# Substitutions in a nanobody modelled against an Acinetobacter BLUF protein

The target is a BLUF domain-containing protein from Acinetobacter shaoyimingii: MLYQFCYCSTASTKPPEIFDDLRSILTEAYHFNHYHEISGVLYYADGYFFQCVEGEKQHLDQLVEKLKKDQRHKDLKFYGFKIIAERNFAAWKMKYVARHSEIKTYLSDLGFDSFNLNDLDDDAIDILLDILIKADDQPLKSPD

The starting nanobody, numbered sequentially rather than by an antibody scheme, is: EVQLVESGGGLVQAGGSLRLSCVASGIDIEYRMMAWYRQPPGNERDWVATIDGDTTYYADSVKGRFTVSRDNAKNTLYLQMNSLEPEDTATYYCWDFLLNIWGQGTLVTVSS

Computed backbone of the complex, before any changes:
Amino acid sequence: MLYQFCYCSTASTKPPEIFDDLRSILTEAYHFNHYHEISGVLYYADGYFFQCVEGEKQHLDQLVEKLKKDQRHKDLKFYGFKIIAERNFAAWKMKYVARHSEIKTYLSDLGFDSFNLNDLDDDAIDILLDILIKADDQPLKSPD
Amino acid sequence: EVQLVESGGGLVQAGGSLRLSCVASGIDIEYRMMAWYRQPPGNERDWVATIDGDTTYYADSVKGRFTVSRDNAKNTLYLQMNSLEPEDTATYYCWDFLLNIWGQGTLVTVSS
């Protein structure tokens, strides 16, 4: 049974420390996701994270517990699990999307004047996810 | 092979301006997270500015004086430095986040 969950959170650090945190997060996510056959996407903008992951429920439950203990972010908002028929991010252990202008324009058109991902409702999350699915990939170079 | 090559450094008097260039090859810089760092003589490398997509971030010491930008057609990252001070004297490096690669640097010397 293939599951998906999404979450938003607030970064604990600011520039420049956030850039070191972001690299370590992506590297750790790549390795964890590779080992557990998880795929997903990470989006960071203006102090906020959004992540969507796909895989077996048991492994996603492990990831949720890791996320709750991770000090590099706070104010976690989980959108729950849903069953999916197919992976949306099968080519990536963790896709990183940097299409900030496109995403910001979309959110502005919906009436959001700040880029606070924690303010998004379920419908906005579904549309954000569709944008992230369709975005050109910018794969993180594997450390190994 | 991916390379970043900085240029535009030189000697400038305090209060002057200088524009640094970082020409990338082997990658397309559009939307990439890239940054400028600097290493003052005898000191550690310090963060100066980051561009991620079209969002920019600046160290407090350069905010209002420096501007990071890119020209996608030339595959070049820029650092416009205005109101230069002697403490801005450093070797300036271009950096790509995803590949974690650096250029060889360009020296800026600001005389009083």
């Amino acid at each position: 049974m293939l599951y998906q969950f999404c979450y938003c959170s607030t970064a604990s650090t600011k520039p420049p420390e956030i850039f070191d945190d972001l690299r370590s997060i992506l590297t750790e996510a790549y390795h964890f996701n590779h080992y557990h056959e998880i795929s997903g996407v990470l989006y960071y903008a203006d102090g906020y994270f959004f992540q969507c992951v796909e895989g077996e429920k048991q492994h996603l439950d492990q990831l949720v517990e890791k996320l709750k203990k991770d000090q590099r972010h706070k104010d976690l908002k989980f959108y729950g699990f849903k069953i999916i028929a197919e992976r949306n991010f099968a080519a990536w252990k963790m896709k990183y999307v940097a299409r900030h202008s496109e995403i910001k324009t979309y959110l502005s058109d919906l009436g959001f004047d700040s880029f606070n991902l924690n303010d998004l409702d379920d419908d906005a999350i579904d549309i954000l996810l569709d944008i992230l699915i369709k975005a050109d990939d910018q794969p993180l170079k594997s450390p190994d | 092979e991916v390379q970043l090559v900085e240029s535009g450094g030189g000697l400038v008097q305090a209060g002057g301006s200088l524009r640094l260039s970082c020409v990338a090859s082997g990658i397309d810089i559009e939307y990439r997270m890239m940054a400028w760092y600097r290493q003052p003589p005898g000191n550690e490398r310090d963060w100066v500015a980051t561009i991620d997509g079209d969002t920019t971030y600046y160290a407090d010491s350069v905010k209002g004086r420096f501007t990071v930008s890119r020209d996608n057609a030339k595959n070049t990252l820029y650092l416009q430095m205005n109101s230069l001070e002697p403490e801005d004297t450093a070797t300036y490096y271009c950096w790509d986040f995803l590949l974690n690669i650096w250029g060889q640097g360009t020296l800026v010397t600001v005389s009083s």

All structures and outcomes described here are computed predictions, not measurements.

Variant 1. D52E lengthens a CDR2 aspartate that only grazes target Y44. Computed binding goes up, and the variant becomes the template for further substitutions. E52 packs against Y44 and hydrogen-bonds to the backbone of target D46. The extra methylene probably supplies useful reach, outweighing the nearby negative charge of D46.

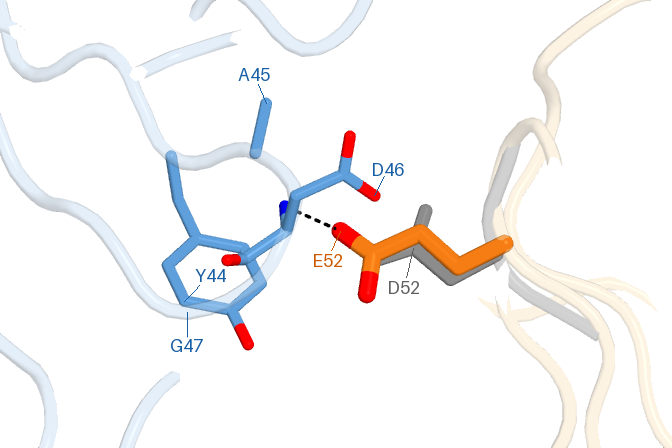
D52E near target Y44 and D46, with the old side chain (gray) overlaid on the new (orange) and target residues in blue. Only one of the repeated predictions is pictured each time, with dashes for its possible hydrogen bonds; a bond that most other predictions lack is treated as absent in the text.

Variant 2. E52R/L99Q replaces the glutamate contacting target Y44 and D46, and a CDR3 leucine that brushes target K141. The pair is predicted to be strongly deleterious, and the template stands. No reliable binding mode emerges. Arginine might seem a natural partner for D46, but may be too bulky here or unable to replace the glutamate's hydrogen bond.

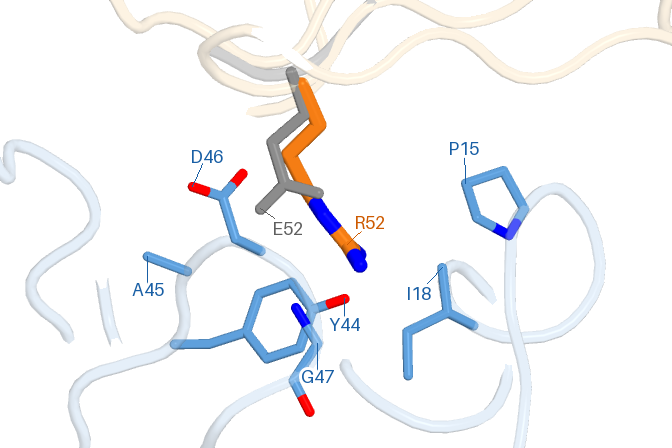
E52R placed on the template's pose, near target P15, Y44 and D46.

Variant 3. Y31K/Y57F changes a CDR1 tyrosine lying against target H100 and S101, and a CDR2 tyrosine against target K14 and P15. Computed binding goes down sharply, and neither substitution is kept. The complex cannot be placed with confidence. Lysine removes a ring and brings positive charge toward target K104, while phenylalanine removes a hydroxyl; either could contribute.

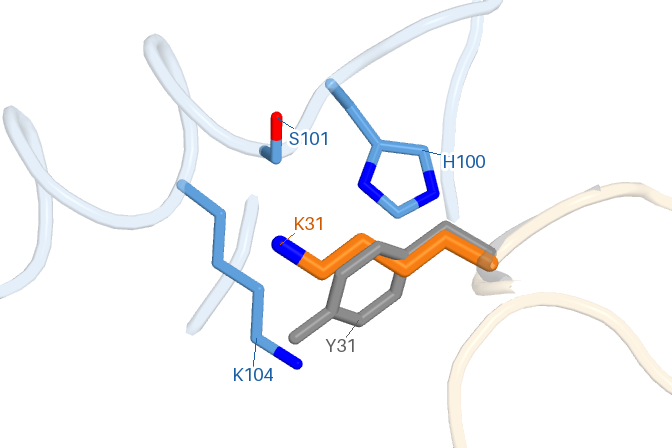
Y31K placed on the template's pose, beside target H100, S101 and K104.

Variant 4. Y57W/F97R enlarges the ring next to target K14 and P15 and replaces a CDR3 phenylalanine packed against target F19, L22, R23, Y96 and L140. The combination is computed to be highly unfavorable and is dropped. Its pose is uncertain. Arginine seems poorly suited to a largely hydrophobic site bordered by another arginine, although the tryptophan may also be at fault.

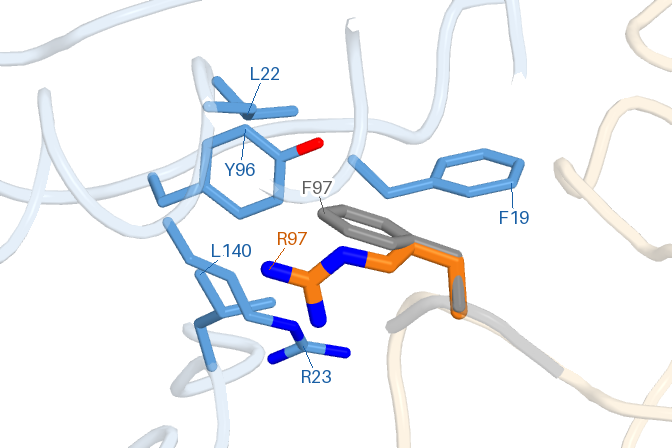
F97R placed on the template's pose, among target F19, L22, R23, Y96 and L140.

Variant 5. Y31R/L99F/N100G alters the binder's contacts with target H100 and S101, K141 (a faint one), and R23, respectively. The modelled interface deteriorates severely, leaving the template unchanged. There is no dependable pose to inspect. Position 31 again trades its ring for a cation, but the accompanying CDR3 changes prevent attribution.

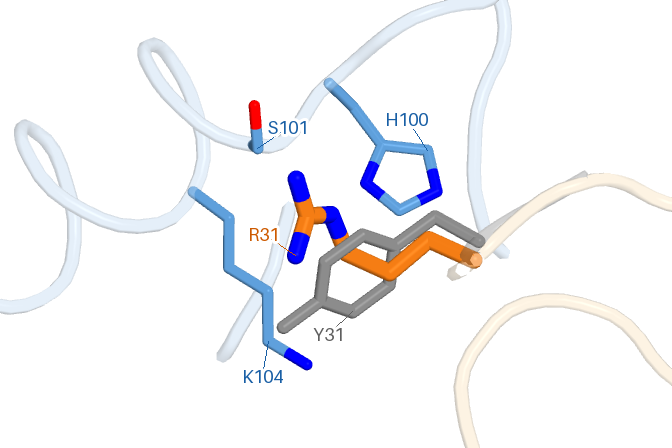
Y31R placed on the template's pose, beside target H100, S101 and K104.

Variant 6. G53Q adds a side chain to a CDR2 glycine that lies just within reach of target H100. This is predicted to be beneficial and is carried forward. The backbone of Q53 hydrogen-bonds to target D46, although binder D54 now also sits near that acid. Since the new bond uses the main chain, replacing flexible glycine may help by settling the loop.

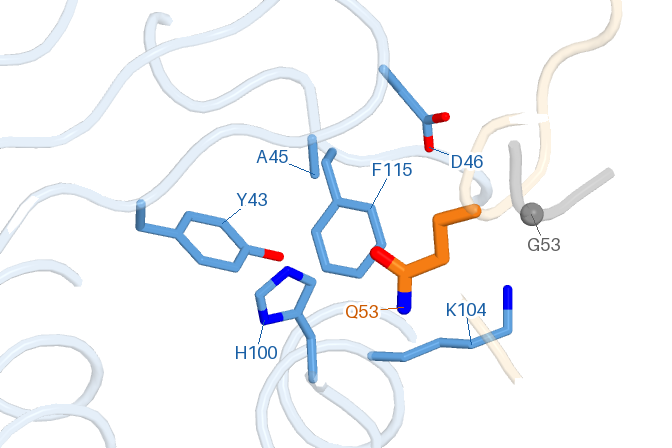
G53Q with target A45, D46, H100 and F115.

Variant 7. Y57H/L99Q changes the tyrosine on target K14 and P15 and the leucine at the fringe of target K141. The modelled interface improves, and both substitutions enter the template. Their own contacts are essentially unchanged and do not explain the gain. Elsewhere, binder N100 hydrogen-bonds to the backbone of target S142, and the binder's E30 backbone to target R99, which also comes near the like charge of binder R32. That L99Q is tolerated here points to E52R as the likelier problem in variant 2.

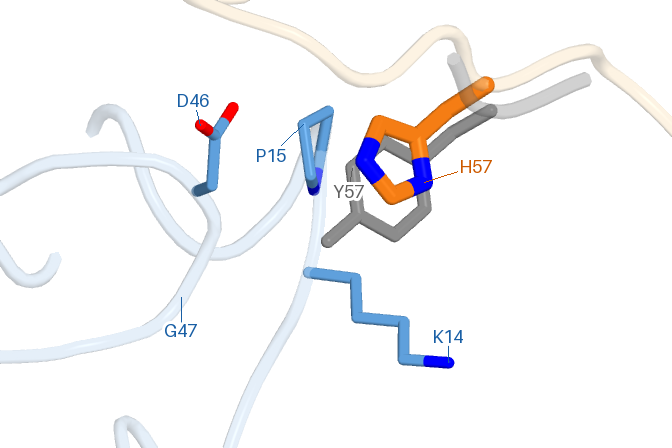
Y57H with target K14, P15, D46 and G47.

Variant 8. T50P/D54S/L98I alters three binder residues. T50 rests on target P15 and F19. D54 forms a salt bridge with target K104 and a backbone hydrogen bond to target D46, whose charge it shares. L98 packs on target Y96, Q138 and L140 and pairs backbone to backbone with K141. Together the substitutions are predicted to be helpful, and this becomes the template. P50 extends the packing to target P16, S54 gives up the salt bridge but adds a side-chain hydrogen bond to D46, and I98 retains the leucine's contacts except Y96. Binder Y31 gains packing on target H100 and F115, Q53 bonds to the D46 backbone, and CDR1 releases target R99. Relieved repulsion at D46 and fuller nonpolar packing are plausible causes, though no substitution is tested alone.

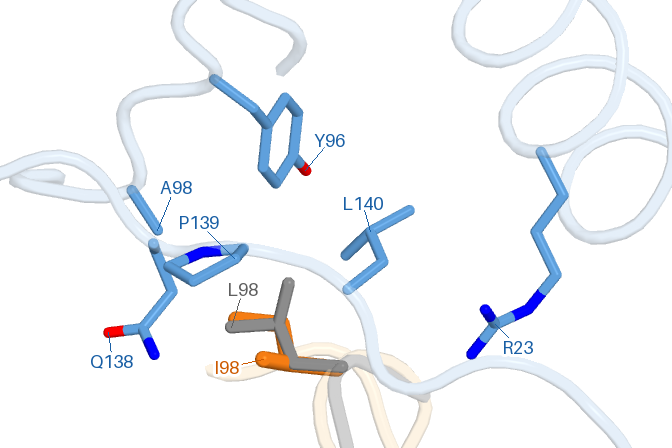
L98I with target Y96, A98, Q138 and L140.

Variant 9. Y31I/M33Q/I51K replaces the tyrosine now packed on target H100, S101, K104 and F115, a methionine on target F19 and Y44, and an isoleucine marginally touching F19. Computed binding goes down steeply, so the template is retained. The nanobody shifts: I31 makes a backbone hydrogen bond to target Q138, Q33 contacts target F19, Y96 and A98, and K51 finds no stable partner. Binder W47 gains packing on target P15 and F19, but P50 loses its hold on them and on P16. The new contacts apparently do not make up for those lost by the tyrosine and proline.

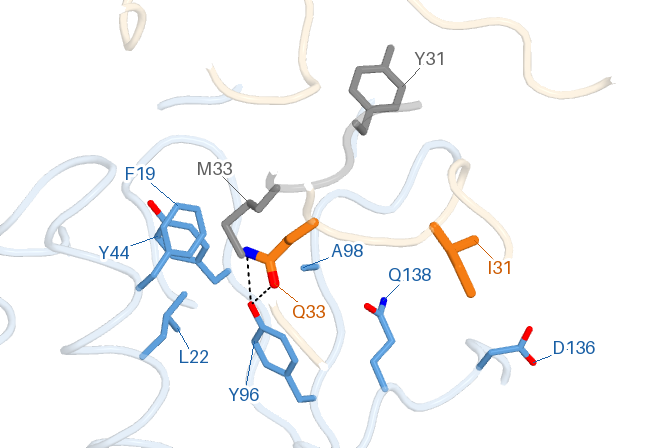
M33Q and Y31I with target F19, Y44, Y96, A98 and Q138.

Variant 10. E52D/Q53G/S54D restores the starting residues in CDR2. In the template, E52 hydrogen-bonds to target Y44, Q53 packs on target A45, H100 and F115 and hydrogen-bonds to H100 and D46, and S54 also bonds to D46. The reversion is predicted to be very harmful and is discarded. D52 keeps the Y44 bond, G53 only skims target R99, and D54 forms salt bridges with target R99 and K104. The hydrogen bonds to D46 disappear, as does the packing of binder Y31 on target F115. This suggests that the network around D46 is worth more than the salt bridges.

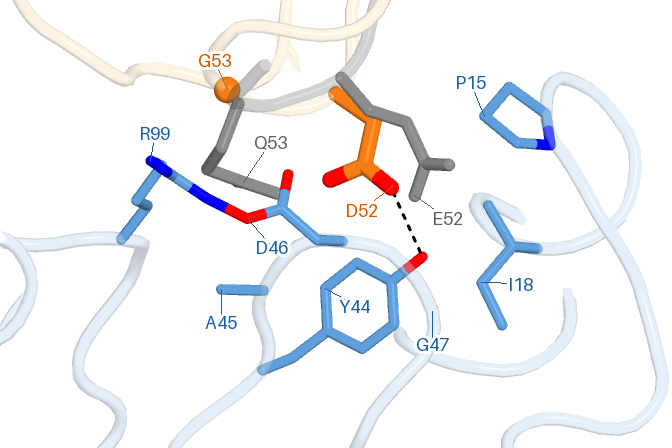
E52D and Q53G with target Y44, A45, D46 and R99.

Variant 11. Y31Q changes only the tyrosine against target H100, S101, K104 and F115. The substitution is computed to be unfavorable, and tyrosine stays. Q31 retains packing on H100 alone. A broad ring probably covers this patch better than a narrow polar chain, consistent with the earlier variants lacking Y31.

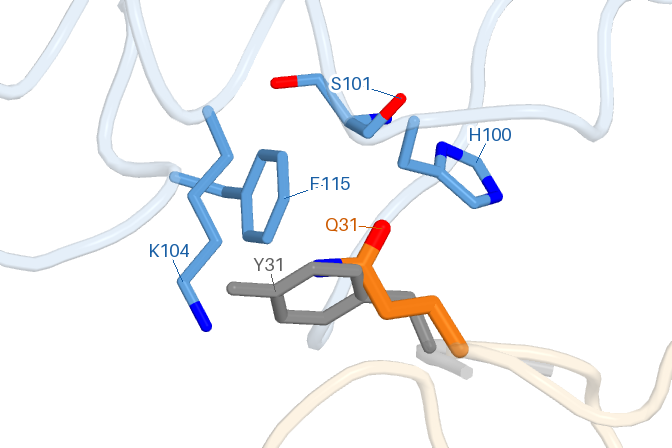
Y31Q with target H100, S101, K104 and F115.

Variant 12. Y31P/P50D replaces the same tyrosine and the proline lying on target P15, P16 and F19. The modelled interface deteriorates markedly, and the pair is set aside. No convincing pose is found. Beyond the loss of the aromatic ring, aspartate would put a charge against a nonpolar surface, which is likely to be costly.

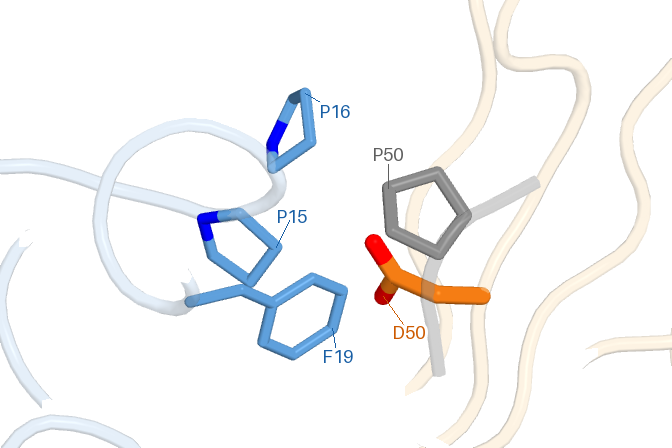
P50D placed on the template's pose, beside target P15, P16 and F19.

Variant 13. T55A trims a CDR2 threonine that has only glancing contact with target D46. The change is predicted to be strongly deleterious, so threonine remains. A55 touches D46 just as lightly, and the contacts do not account for the result. Threonine may support the shape of the loop.

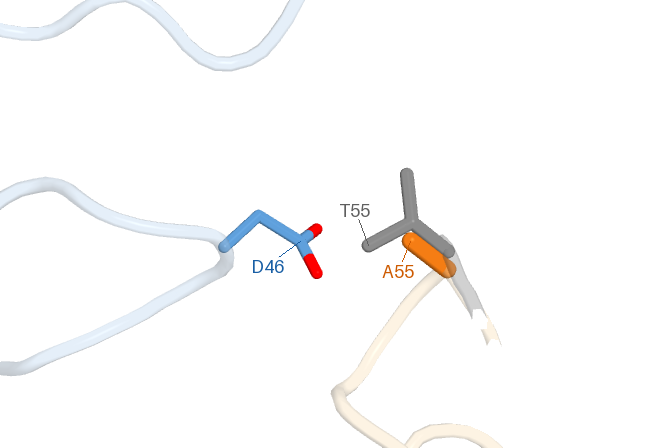
T55A beside target D46.

Variant 14. I51R/F97L/I98L changes the isoleucine at the edge of target F19, the phenylalanine on target F19, L22, R23 and L140, and the isoleucine on target Q138 and L140. Computed binding goes far down, and the template holds. The pose is unresolved. Leucine served at position 98 in earlier templates, so the new charge at 51 or the lost ring at 97 is the likelier cause.

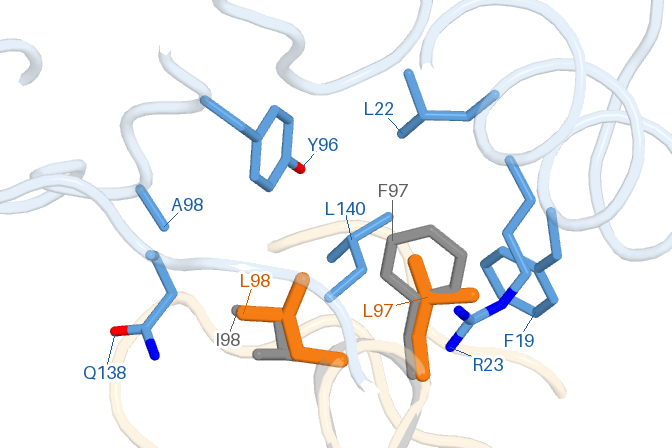
F97L and I98L placed on the template's pose, among target F19, L22, R23, Q138 and L140.

Variant 15. Y31S/S54L/N100R replaces the tyrosine on the target's H100 patch, the serine bonded to target D46, and the asparagine against target R23. The set is computed to be highly unfavorable and is not adopted. The model gives no trustworthy placement. Each change has a possible cost: serine covers little surface, leucine's side chain cannot hydrogen-bond, and arginine would face a like charge.

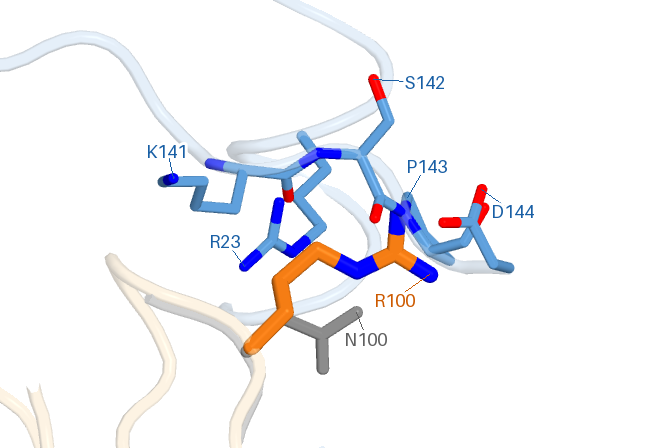
N100R placed on the template's pose, near target R23, K141 and S142.

The best design is variant 8, which carries T50P/D52E/G53Q/D54S/Y57H/L98I/L99Q. Its interface is confidently modelled, and its predicted binding is far better than that of the starting nanobody.

Its sequence is: EVQLVESGGGLVQAGGSLRLSCVASGIDIEYRMMAWYRQPPGNERDWVAPIEQSTTHYADSVKGRFTVSRDNAKNTLYLQMNSLEPEDTATYYCWDFIQNIWGQGTLVTVSS

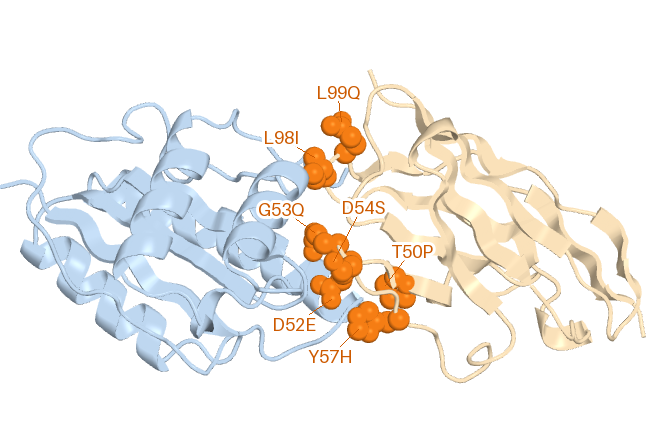
The final complex, with the target in pale blue, the binder in pale orange and side chains that differ from the start as orange spheres.

The predictions favor nonpolar coverage of the target surface around F19. Binder M33, P50 and W95 contact that ring, W47 and H57 rest on the nearby target prolines, and F97 reaches from F19 to L22, R23 and L140. Binder I98 adds aliphatic packing and a backbone hydrogen bond at the target's C-terminal tail, while the neutral N100 lies against target R23.

Around target Y44 and D46, the predictions favor hydrogen bonding from CDR2: the longer acid at binder position 52, glutamine rather than glycine at 53, and a small neutral hydroxyl at 54, with threonine retained at 55. Tyrosine at binder position 31 is preferred for the target's H100, S101, K104 and F115 patch.

The computed results argue against removing Y31 or T55, and against trading the D46 network for salt bridges. They also caution against charges at binder positions 50, 51 and 97 and arginine at 52 or 100, although those substitutions appear only in combination with others.